The target is gamma-crystallin S, a structural protein of the eye lens in jawed vertebrates. Its site offers exposed strand edges and a hydrophobic patch bordered by charged side chains.

Target sequence: MSKTGAKISFFEDKNFQGRRYDCDCDCADFYSYLSRCNSIRVEGGTWAVERERERERAFACRCPQSGGQYKIQIFEKGDFSGQMHETTEDCPSIMEQFHMREINSCKVLEGAWIFHELPNYRGRQYLLDKKEYRKPIDWGATSPAVQSLRRIVE

The starting design is a 64-residue minibinder: PPDPNAPRLEINIPREGDRLRFRARLVRGATLAQAMRILRPVFQRPISILFLEERDGWRTYEIQ

Predicted starting complex, target first:
């Protein structure tokens, strides 16, 4: 068996200096071991960090399974109204594939996704988790302009 | 046999400056999306990122 395993390291100081915390499997509340985190190094695996409690500095890290499912619904208008399209694949041009110029709401049903301001995965990027987004500000955008989107493949 | 021990993804989060930024080194198939899965939860708000420059193998991004 290969020794290639998941490993992520969190460091208090920049440039991978100072006190460190290493994970090779899922870890709840890893931030309790550090006063701050200013650099991070991934040696193996794909990792996601999650906030365990909304108003606390309680973070967990996970090594998500590869080969997960992906599904997103995009809507022309806010609050999941207007023209709707659903995809499980990357879309390099939303105008060409869906004949939409804007996305004003969306539902990420499976996986995680990136909206791109420009076609072909260019411009400003917005990371979307598995949840419902009723308007562009809910994914951090001040404009509904989204012209490509893709899966976060692990 | 530590030849594959080099890190794939390295992130520096500077605490100084006028705007929030981070630097990432992404090699051997590592992607910006993977870095953001690690960084994004630290922020208590939705964020977007914009590529600013690449120098010496490091990419600098602005967070808004």
């Amino acid at each position: 068996m290969s020794k290639t395993g998941a490993k992520i390291s969190f460091f208090e100081d920049k440039n991978f200096q100072g006190r460190r915390y290493d994970c090779d499997c899922d870890c709840a509340d890893f931030y309790s071991y550090l006063s701050r985190c200013n650099s991070i190094r991934v040696e193996g695996g794909t990792w996601a960090v999650e906030r365990e409690r909304e108003r606390e500095r309680a973070f967990a890290c996970r090594c998500p399974q590869s080969g997960g499912q992906y599904k997103i619904q995009i809507f022309e208008k806010g609050d999941f109204s207007g023209q709707m399209h659903e995809t499980t694949e990357d879309c390099p041009s939303i105008m060409e594939q869906f004949h939409m110029r804007e996305i004003n709401s969306c539902k990420v049903l499976e996986g995680a996704w990136i909206f791109h301001e420009l076609p072909n995965y260019r411009g400003r990027q917005y990371l979307l988790d598995k949840k419902e987004y009723r308007k562009p500000i809910d994914w951090g955008a001040t404009s509904p302009a989204v012209q490509s989107l893709r899966r976060i493949v692990e | 046999p530590p030849d594959p021990n080099a890190p794939r993804l390295e992130i520096n989060i500077p605490r100084e400056g006028d705007r929030l930024r981070f630097r990432a080194r992404l090699v051997r198939g590592a992607t910006l999306a993977q870095a953001m899965r690690i960084l994004r939860p630290v922020f208590q708000r939705p964020i977007s990122i914009l590529f600013l420059e690449e120098r010496d193998g490091w990419r600098t991004y602005e967070i808004q």

The binder's first strand pairs with the target backbone from Asn38 to Val42, its helix lies over target Trp47 and Val49, and its third strand pairs with target Gln125. All structures and binding effects here are computed, not measured, and may be mistaken. Each design makes swaps in the binder and is compared with the parent, the best design up to that point.

P7V/S48L ranks far worse than the starting design. In the parent, binder Pro7 rests against target Arg41, while binder Ser48 hydrogen-bonds to target Arg124 and lies against Tyr126. Leucine cannot make that side-chain bond, and valine lacks proline's rigidity. The design has no reliable modelled pose, so neither explanation can be checked.

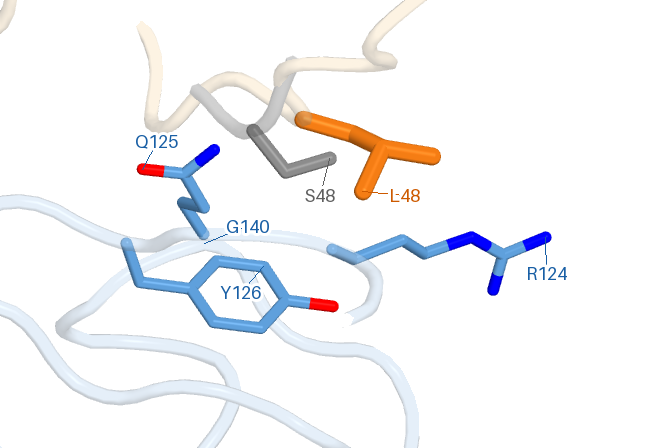
S48L beside target Arg124, Gln125 and Tyr126, with the old side chain gray, the new one orange and target residues blue. In every panel, a dashed line is a polar contact in that particular model; some don't hold up in repeat predictions, and the text doesn't count them.

L9M/I49A ranks better and becomes the parent. Binder Met9 keeps leucine's backbone pairing and packing with target Val42, and binder Ala49 keeps the backbone bond to target Gln125. Elsewhere some contacts are lost, but binder Ile11, Pro41 and Val42 gain packing against target Ile40, Phe59 and Cys37, respectively. The binder may settle differently, though neither swap can be credited alone.

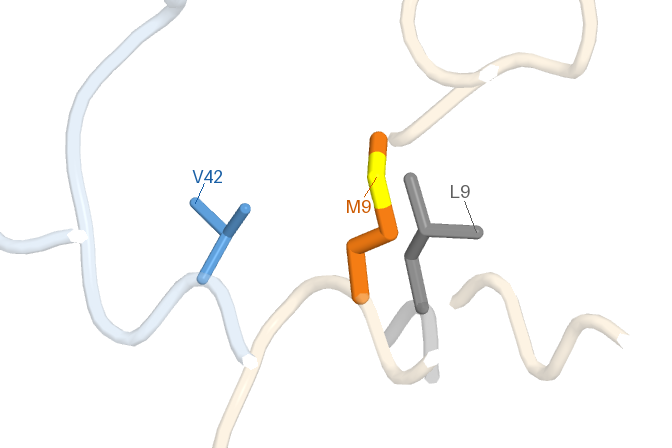
L9M beside target Val42.

R8A/E62P is expected to reduce affinity sharply. Binder Arg8 pairs with target Val42 and hydrogen-bonds to the backbone of Gly45, while binder Glu62 makes a salt bridge and a backbone hydrogen bond with target Arg124. The swaps remove both charged side chains and put proline, a poor strand former, into the fourth strand. No dependable pose emerges.

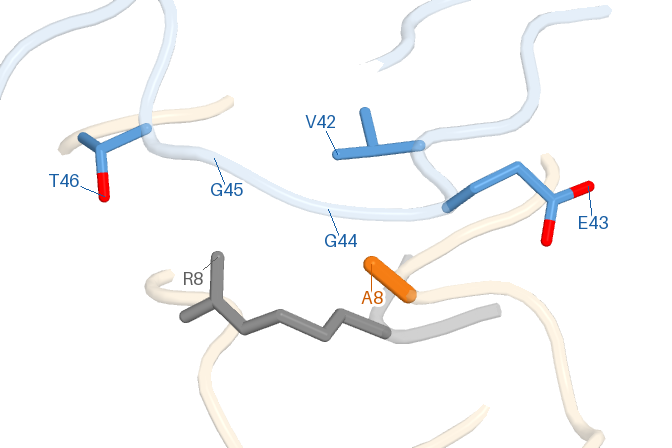
R8A, laid onto the parent's pose, near target Val42 and Gly45.

Q34M/M36I/Q44K ranks worse. Binder Gln34 lies against target Thr46, which methionine only grazes. Binder Met36 reaches target Leu127, but the shorter, branched isoleucine does not, and binder Lys44 loses glutamine's faint contact with target Tyr31. Thinner packing along the helix is a plausible cause.

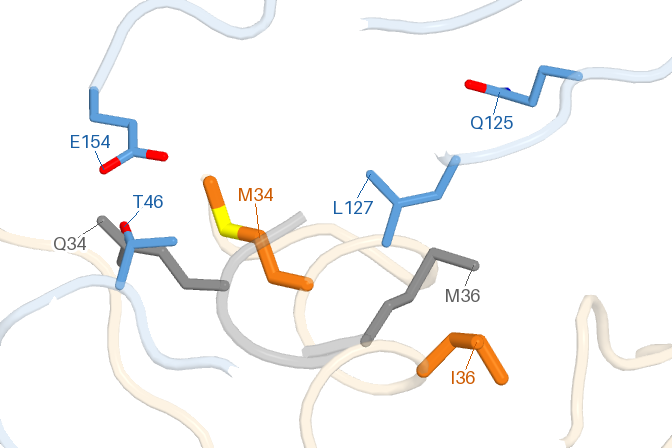
Q34M and M36I near target Thr46 and Leu127.

P14E is predicted to enhance affinity and is carried forward. Binder Pro14 has no lasting contact with the target, whereas glutamate brushes target Lys14, and binder Ile38 gains packing against target Phe59. An acid near lysine may help, as may removing proline from a strand, but the new contact is too faint to establish the reason.

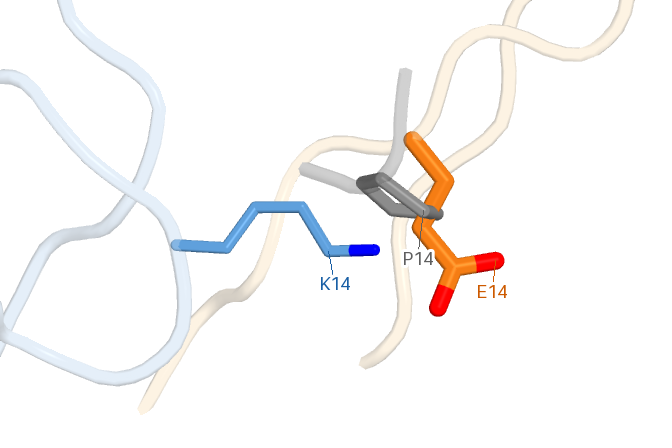
P14E beside target Lys14.

R37Y/L50Y ranks far below the parent. Binder Arg37 lies across target Leu127 and forms salt bridges with Asp129 and Glu154. Tyrosine packs against target Ala112, Leu127 and Ile152 but offers the acids no charge. Binder Tyr50 keeps leucine's contact with target Arg124 and loses Gly123. The missing salt bridges are the likelier cost, although the swaps are not separated.

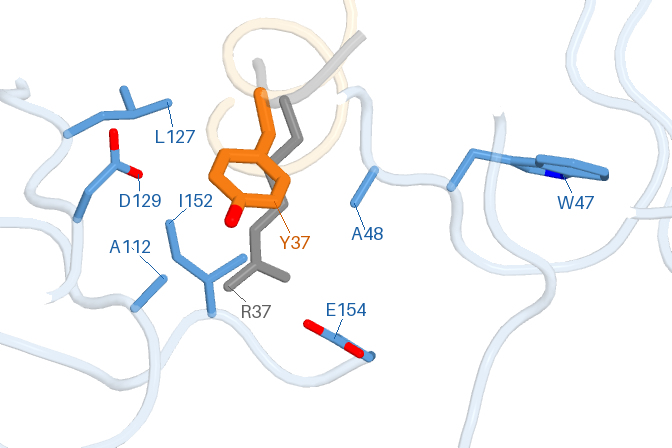
R37Y among target Ala112, Leu127, Asp129, Ile152 and Glu154.

With V42I/L50W, predicted affinity falls. Binder Val42 fits against target Phe30 and Cys37, and its backbone hydrogen-bonds to Tyr31. Isoleucine keeps only glancing contacts there, suggesting little room for an extra carbon. Binder Trp50, like tyrosine, meets target Arg124 but not Gly123.

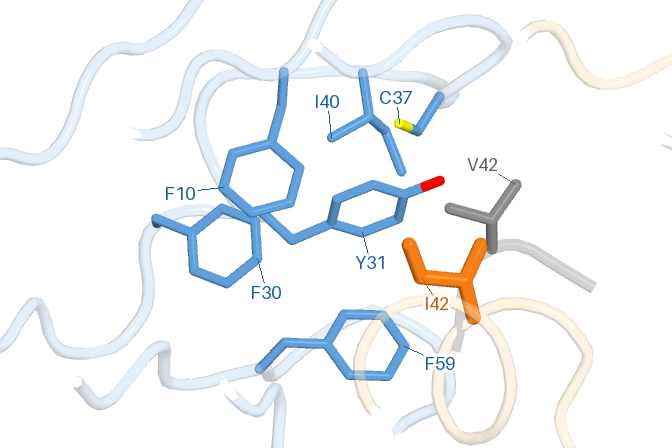
V42I among target Phe30, Tyr31, Cys37 and Phe59.

E53R ranks far worse. Neither side chain at this position in the binder's third strand makes a sustained target contact. Packing is lost elsewhere, including binder Ile11 against target Ile40 and binder Ile38 against target Phe59. Reversing the charge might disturb the binder's fold or its electrostatics, but direct contacts do not explain the result.

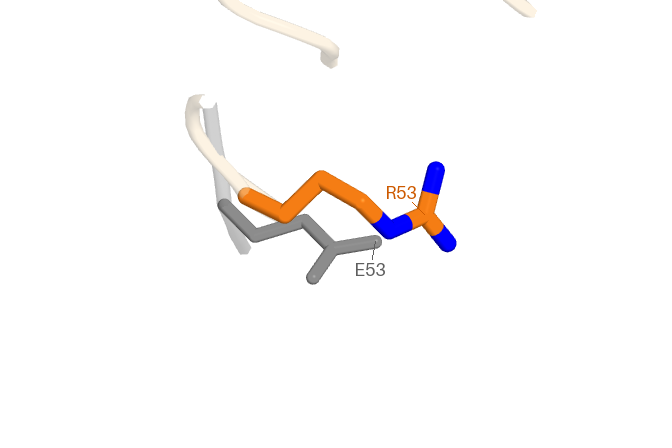
E53R, with no target residue close enough to be drawn.

A large drop in affinity is expected for I11T/I13M/T31I. Binder Thr11 keeps the strand pairing with target Ile40 but trades isoleucine's packing for a hydrogen bond to that residue's backbone. Binder Met13 preserves the contacts with target Asn38, and binder Ile31 loses threonine's marginal contact with target Glu154. The salt bridge from binder Arg37 to target Asp129 also disappears, so the damage may extend beyond the strand.

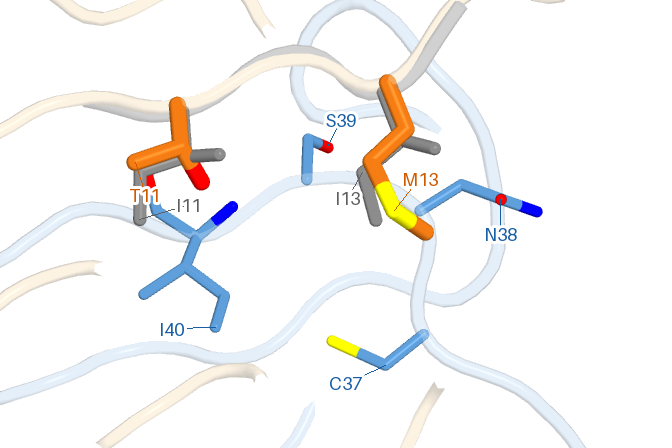
I11T and I13M along target Asn38, Ser39 and Ile40.

I47M/E62Q/Q64H also ranks far worse. Binder Met47 exchanges a light touch on target Trp139 for a backbone bond to Leu127. However, binder Gln62 loses both of glutamate's links to target Arg124, and binder His64 only skims target Gly140, where glutamine packs against Arg124 and Thr142 and hydrogen-bonds to the latter. Loosening the fourth strand probably outweighs the new bond.

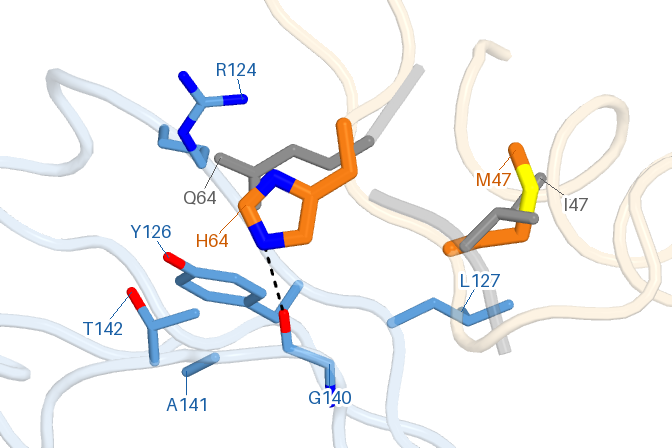
Q64H and I47M near target Arg124, Leu127, Gly140 and Thr142.

L50D is expected to reduce affinity greatly. Binder Leu50 covers target Gly123 and Arg124, and aspartate replaces that packing with a salt bridge to Arg124. Binder Leu32, Ile38 and Val42 lose contacts as well. This single swap suggests that a nonpolar surface serves the position better than a complementary charge, which is costly to strip of water.

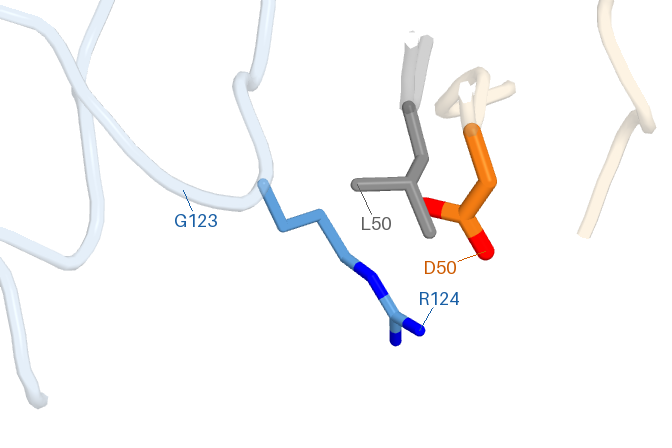
L50D beside target Gly123 and Arg124.

A49S ranks worse. The backbone bond to target Gln125 survives, but binder Leu32 loses its packing against that residue, and binder Ile38 and Val42 lose target Phe59 and Phe30, respectively. The added hydroxyl finds no target partner and may be unwelcome in a position suited to a nonpolar group.

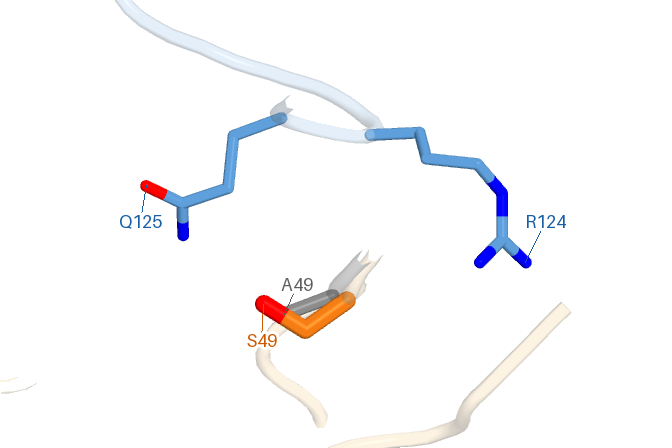
A49S beside target Arg124 and Gln125.

R8A/A49L ranks much worse than the parent. Both binder positions keep their backbone pairing, but Ala8 cannot reach target Gly45. Binder Leu32 and Arg37 lose packing against target Gln125 and Leu127, respectively, perhaps because Leu49 crowds them. Since a pose survives here, R8A alone probably does not account for its loss in R8A/E62P.

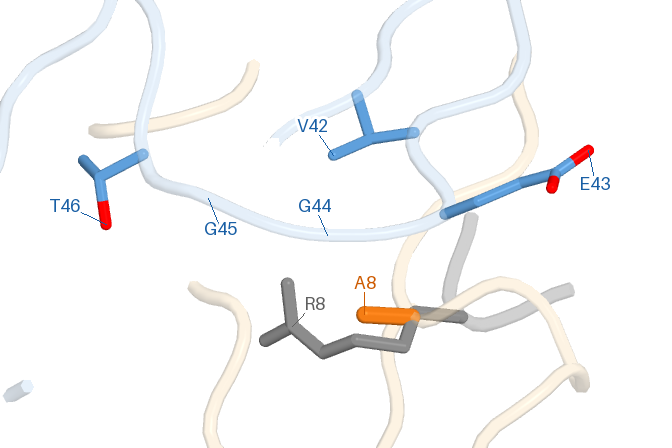
R8A near target Val42 and Gly45.

For A33S/L39H, the predicted loss of affinity is large. Binder Ala33 sits against target Ile152, whereas serine shifts to Ile114. Binder His39 gives up leucine's slight contact with target Ile40, and neighboring binder Ile38 loses target Ile40 and Phe59. Both swaps add polarity to the helix, which may unsettle its hydrophobic face.

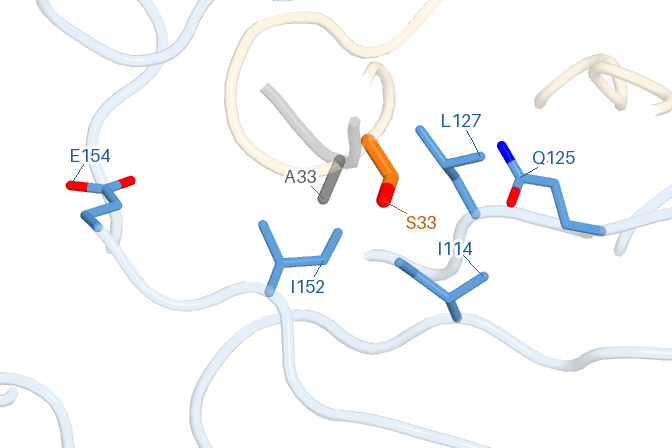
A33S near target Ile114 and Ile152.

E10R/E14R ranks worse. Binder Glu10 lies against target Phe16 and forms a salt bridge with Arg41. Arginine touches both but puts like charges together, and binder Arg14 loses the faint contact with target Lys14. The result is consistent with this basic edge of the target preferring acidic partners.

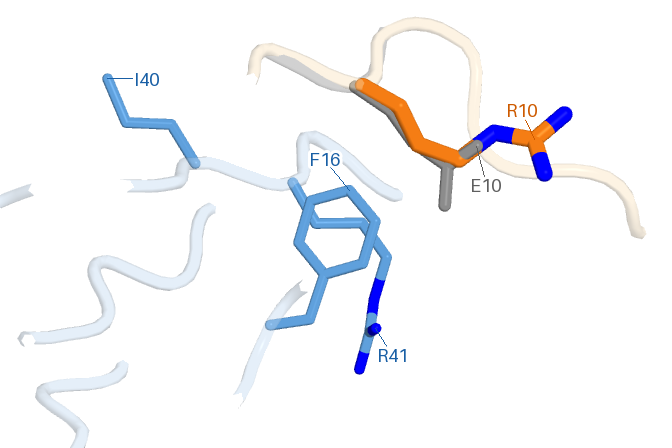
E10R beside target Phe16 and Arg41.

R37E is predicted to weaken binding severely. Binder Glu37 loses arginine's packing against target Leu127 and its salt bridges to Asp129 and Glu154, and merely grazes Trp47 and Val49. Together with the tyrosine design, this isolated swap indicates that the target's acids call for a long, positive side chain here.

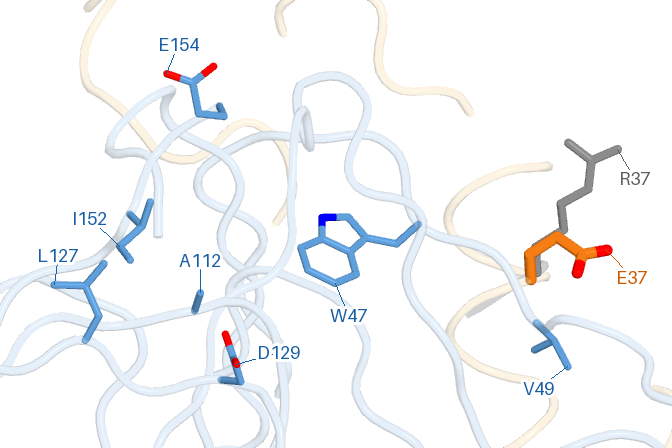
R37E near target Leu127, Asp129 and Glu154.

R40Q/P41A/R59E ranks better and becomes the parent. Binder Gln40 gives up arginine's salt bridge to target Asp129 and only brushes Leu127. Binder Ala41 keeps proline's contact with target Phe59 but not Val49, and binder position 59 stays clear of the target. These contacts do not explain the gain. Alanine may steady the helix, or the more negative charge may help.

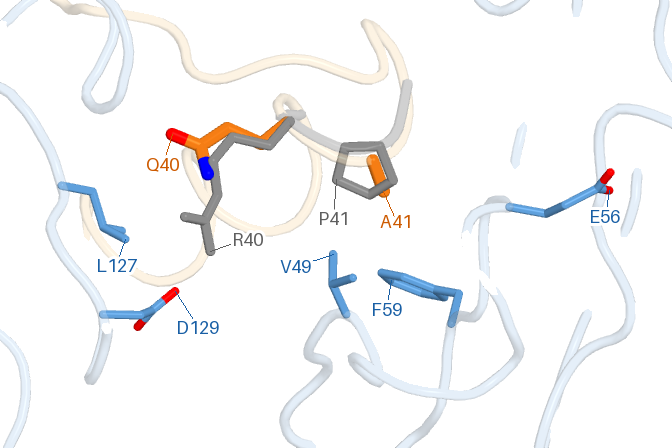
P41A and R40Q near target Val49, Phe59, Leu127 and Asp129.

I11A/R28W/L50M ranks about level with the parent, which is retained. Binder Ala11 keeps its backbone bond to target Ile40 but loses the packing, which binder Met9 picks up. Binder Trp28 loses a marginal contact with target Glu43, and binder Met50 holds target Arg124 without Gly123. Unless the swaps offset one another, neither the Ile11 side chain nor the Gly123 contact is essential.

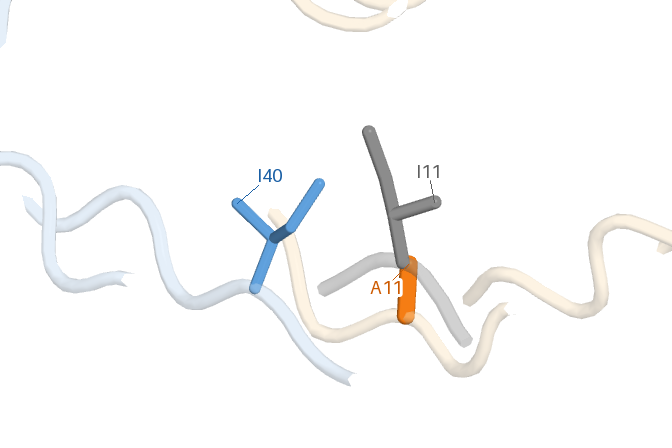
I11A beside target Ile40.

I13R/V42A is expected to reduce affinity. Binder Arg13 keeps isoleucine's contacts with target Asn38, adds a hydrogen bond to it, and lies against the like-charged Lys14. Binder Ala42 loses valine's packing against target Phe10 and Cys37 and the backbone bond to Tyr31. Valine may be the best fit of the sizes tried, although both alternatives come with other swaps.

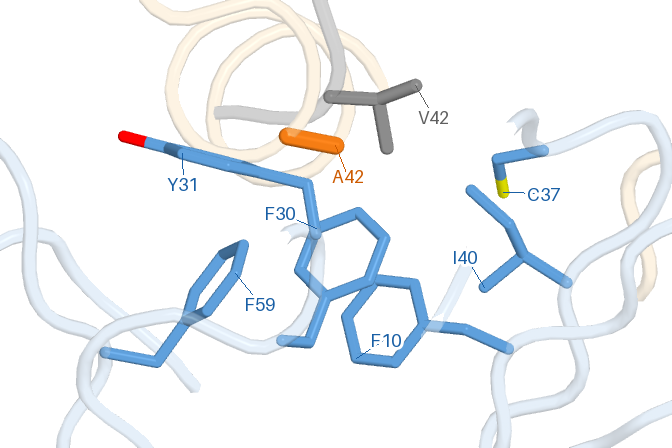
V42A among target Phe10, Tyr31, Cys37 and Phe59.

The best design overall carries L9M/P14E/R40Q/P41A/I49A/R59E. It ranks far better than the starting design, and its interface is predicted with confidence.

Final sequence: PPDPNAPRMEINIEREGDRLRFRARLVRGATLAQAMRILQAVFQRPISALFLEERDGWETYEIQ

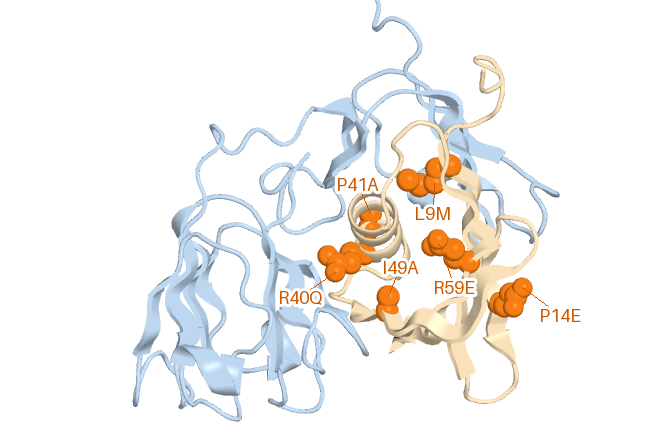
The whole final complex, with the target pale blue, the binder pale orange and side chains that differ from the start as orange spheres.

The predictions favor a binder that pairs with two target strands and seats a helix on the hydrophobic patch. Binder positions 8, 9, 11 and 13 bond to the backbone from target Asn38 to Val42, with acidic residues preferred at binder 10 and 14, near target Arg41 and Lys14. Binder 49 pairs with target Gln125 and appears best kept small and nonpolar. On the helix, the clearest requirement is binder Arg37, bridging target Asp129 and Glu154. Around it, the favored designs keep nonpolar binder Ala33, Met36, Ile38 and Val42, with Ile38 meeting target Ile8, Ile40, Trp47 and Phe59. Target Arg124 is best served by binder Ser48, Glu62 and Gln64, together with a nonaromatic hydrophobic residue at 50.

The computed results argue against removing the positive charge at binder 37, placing an acid at 50 or a hydroxyl at 49, and introducing arginine at 53, even though it makes no direct contact. With less certainty, because the swaps come in groups, they also discourage resizing binder Val42, adding polarity at 33 and 39, and giving up the acid at 62.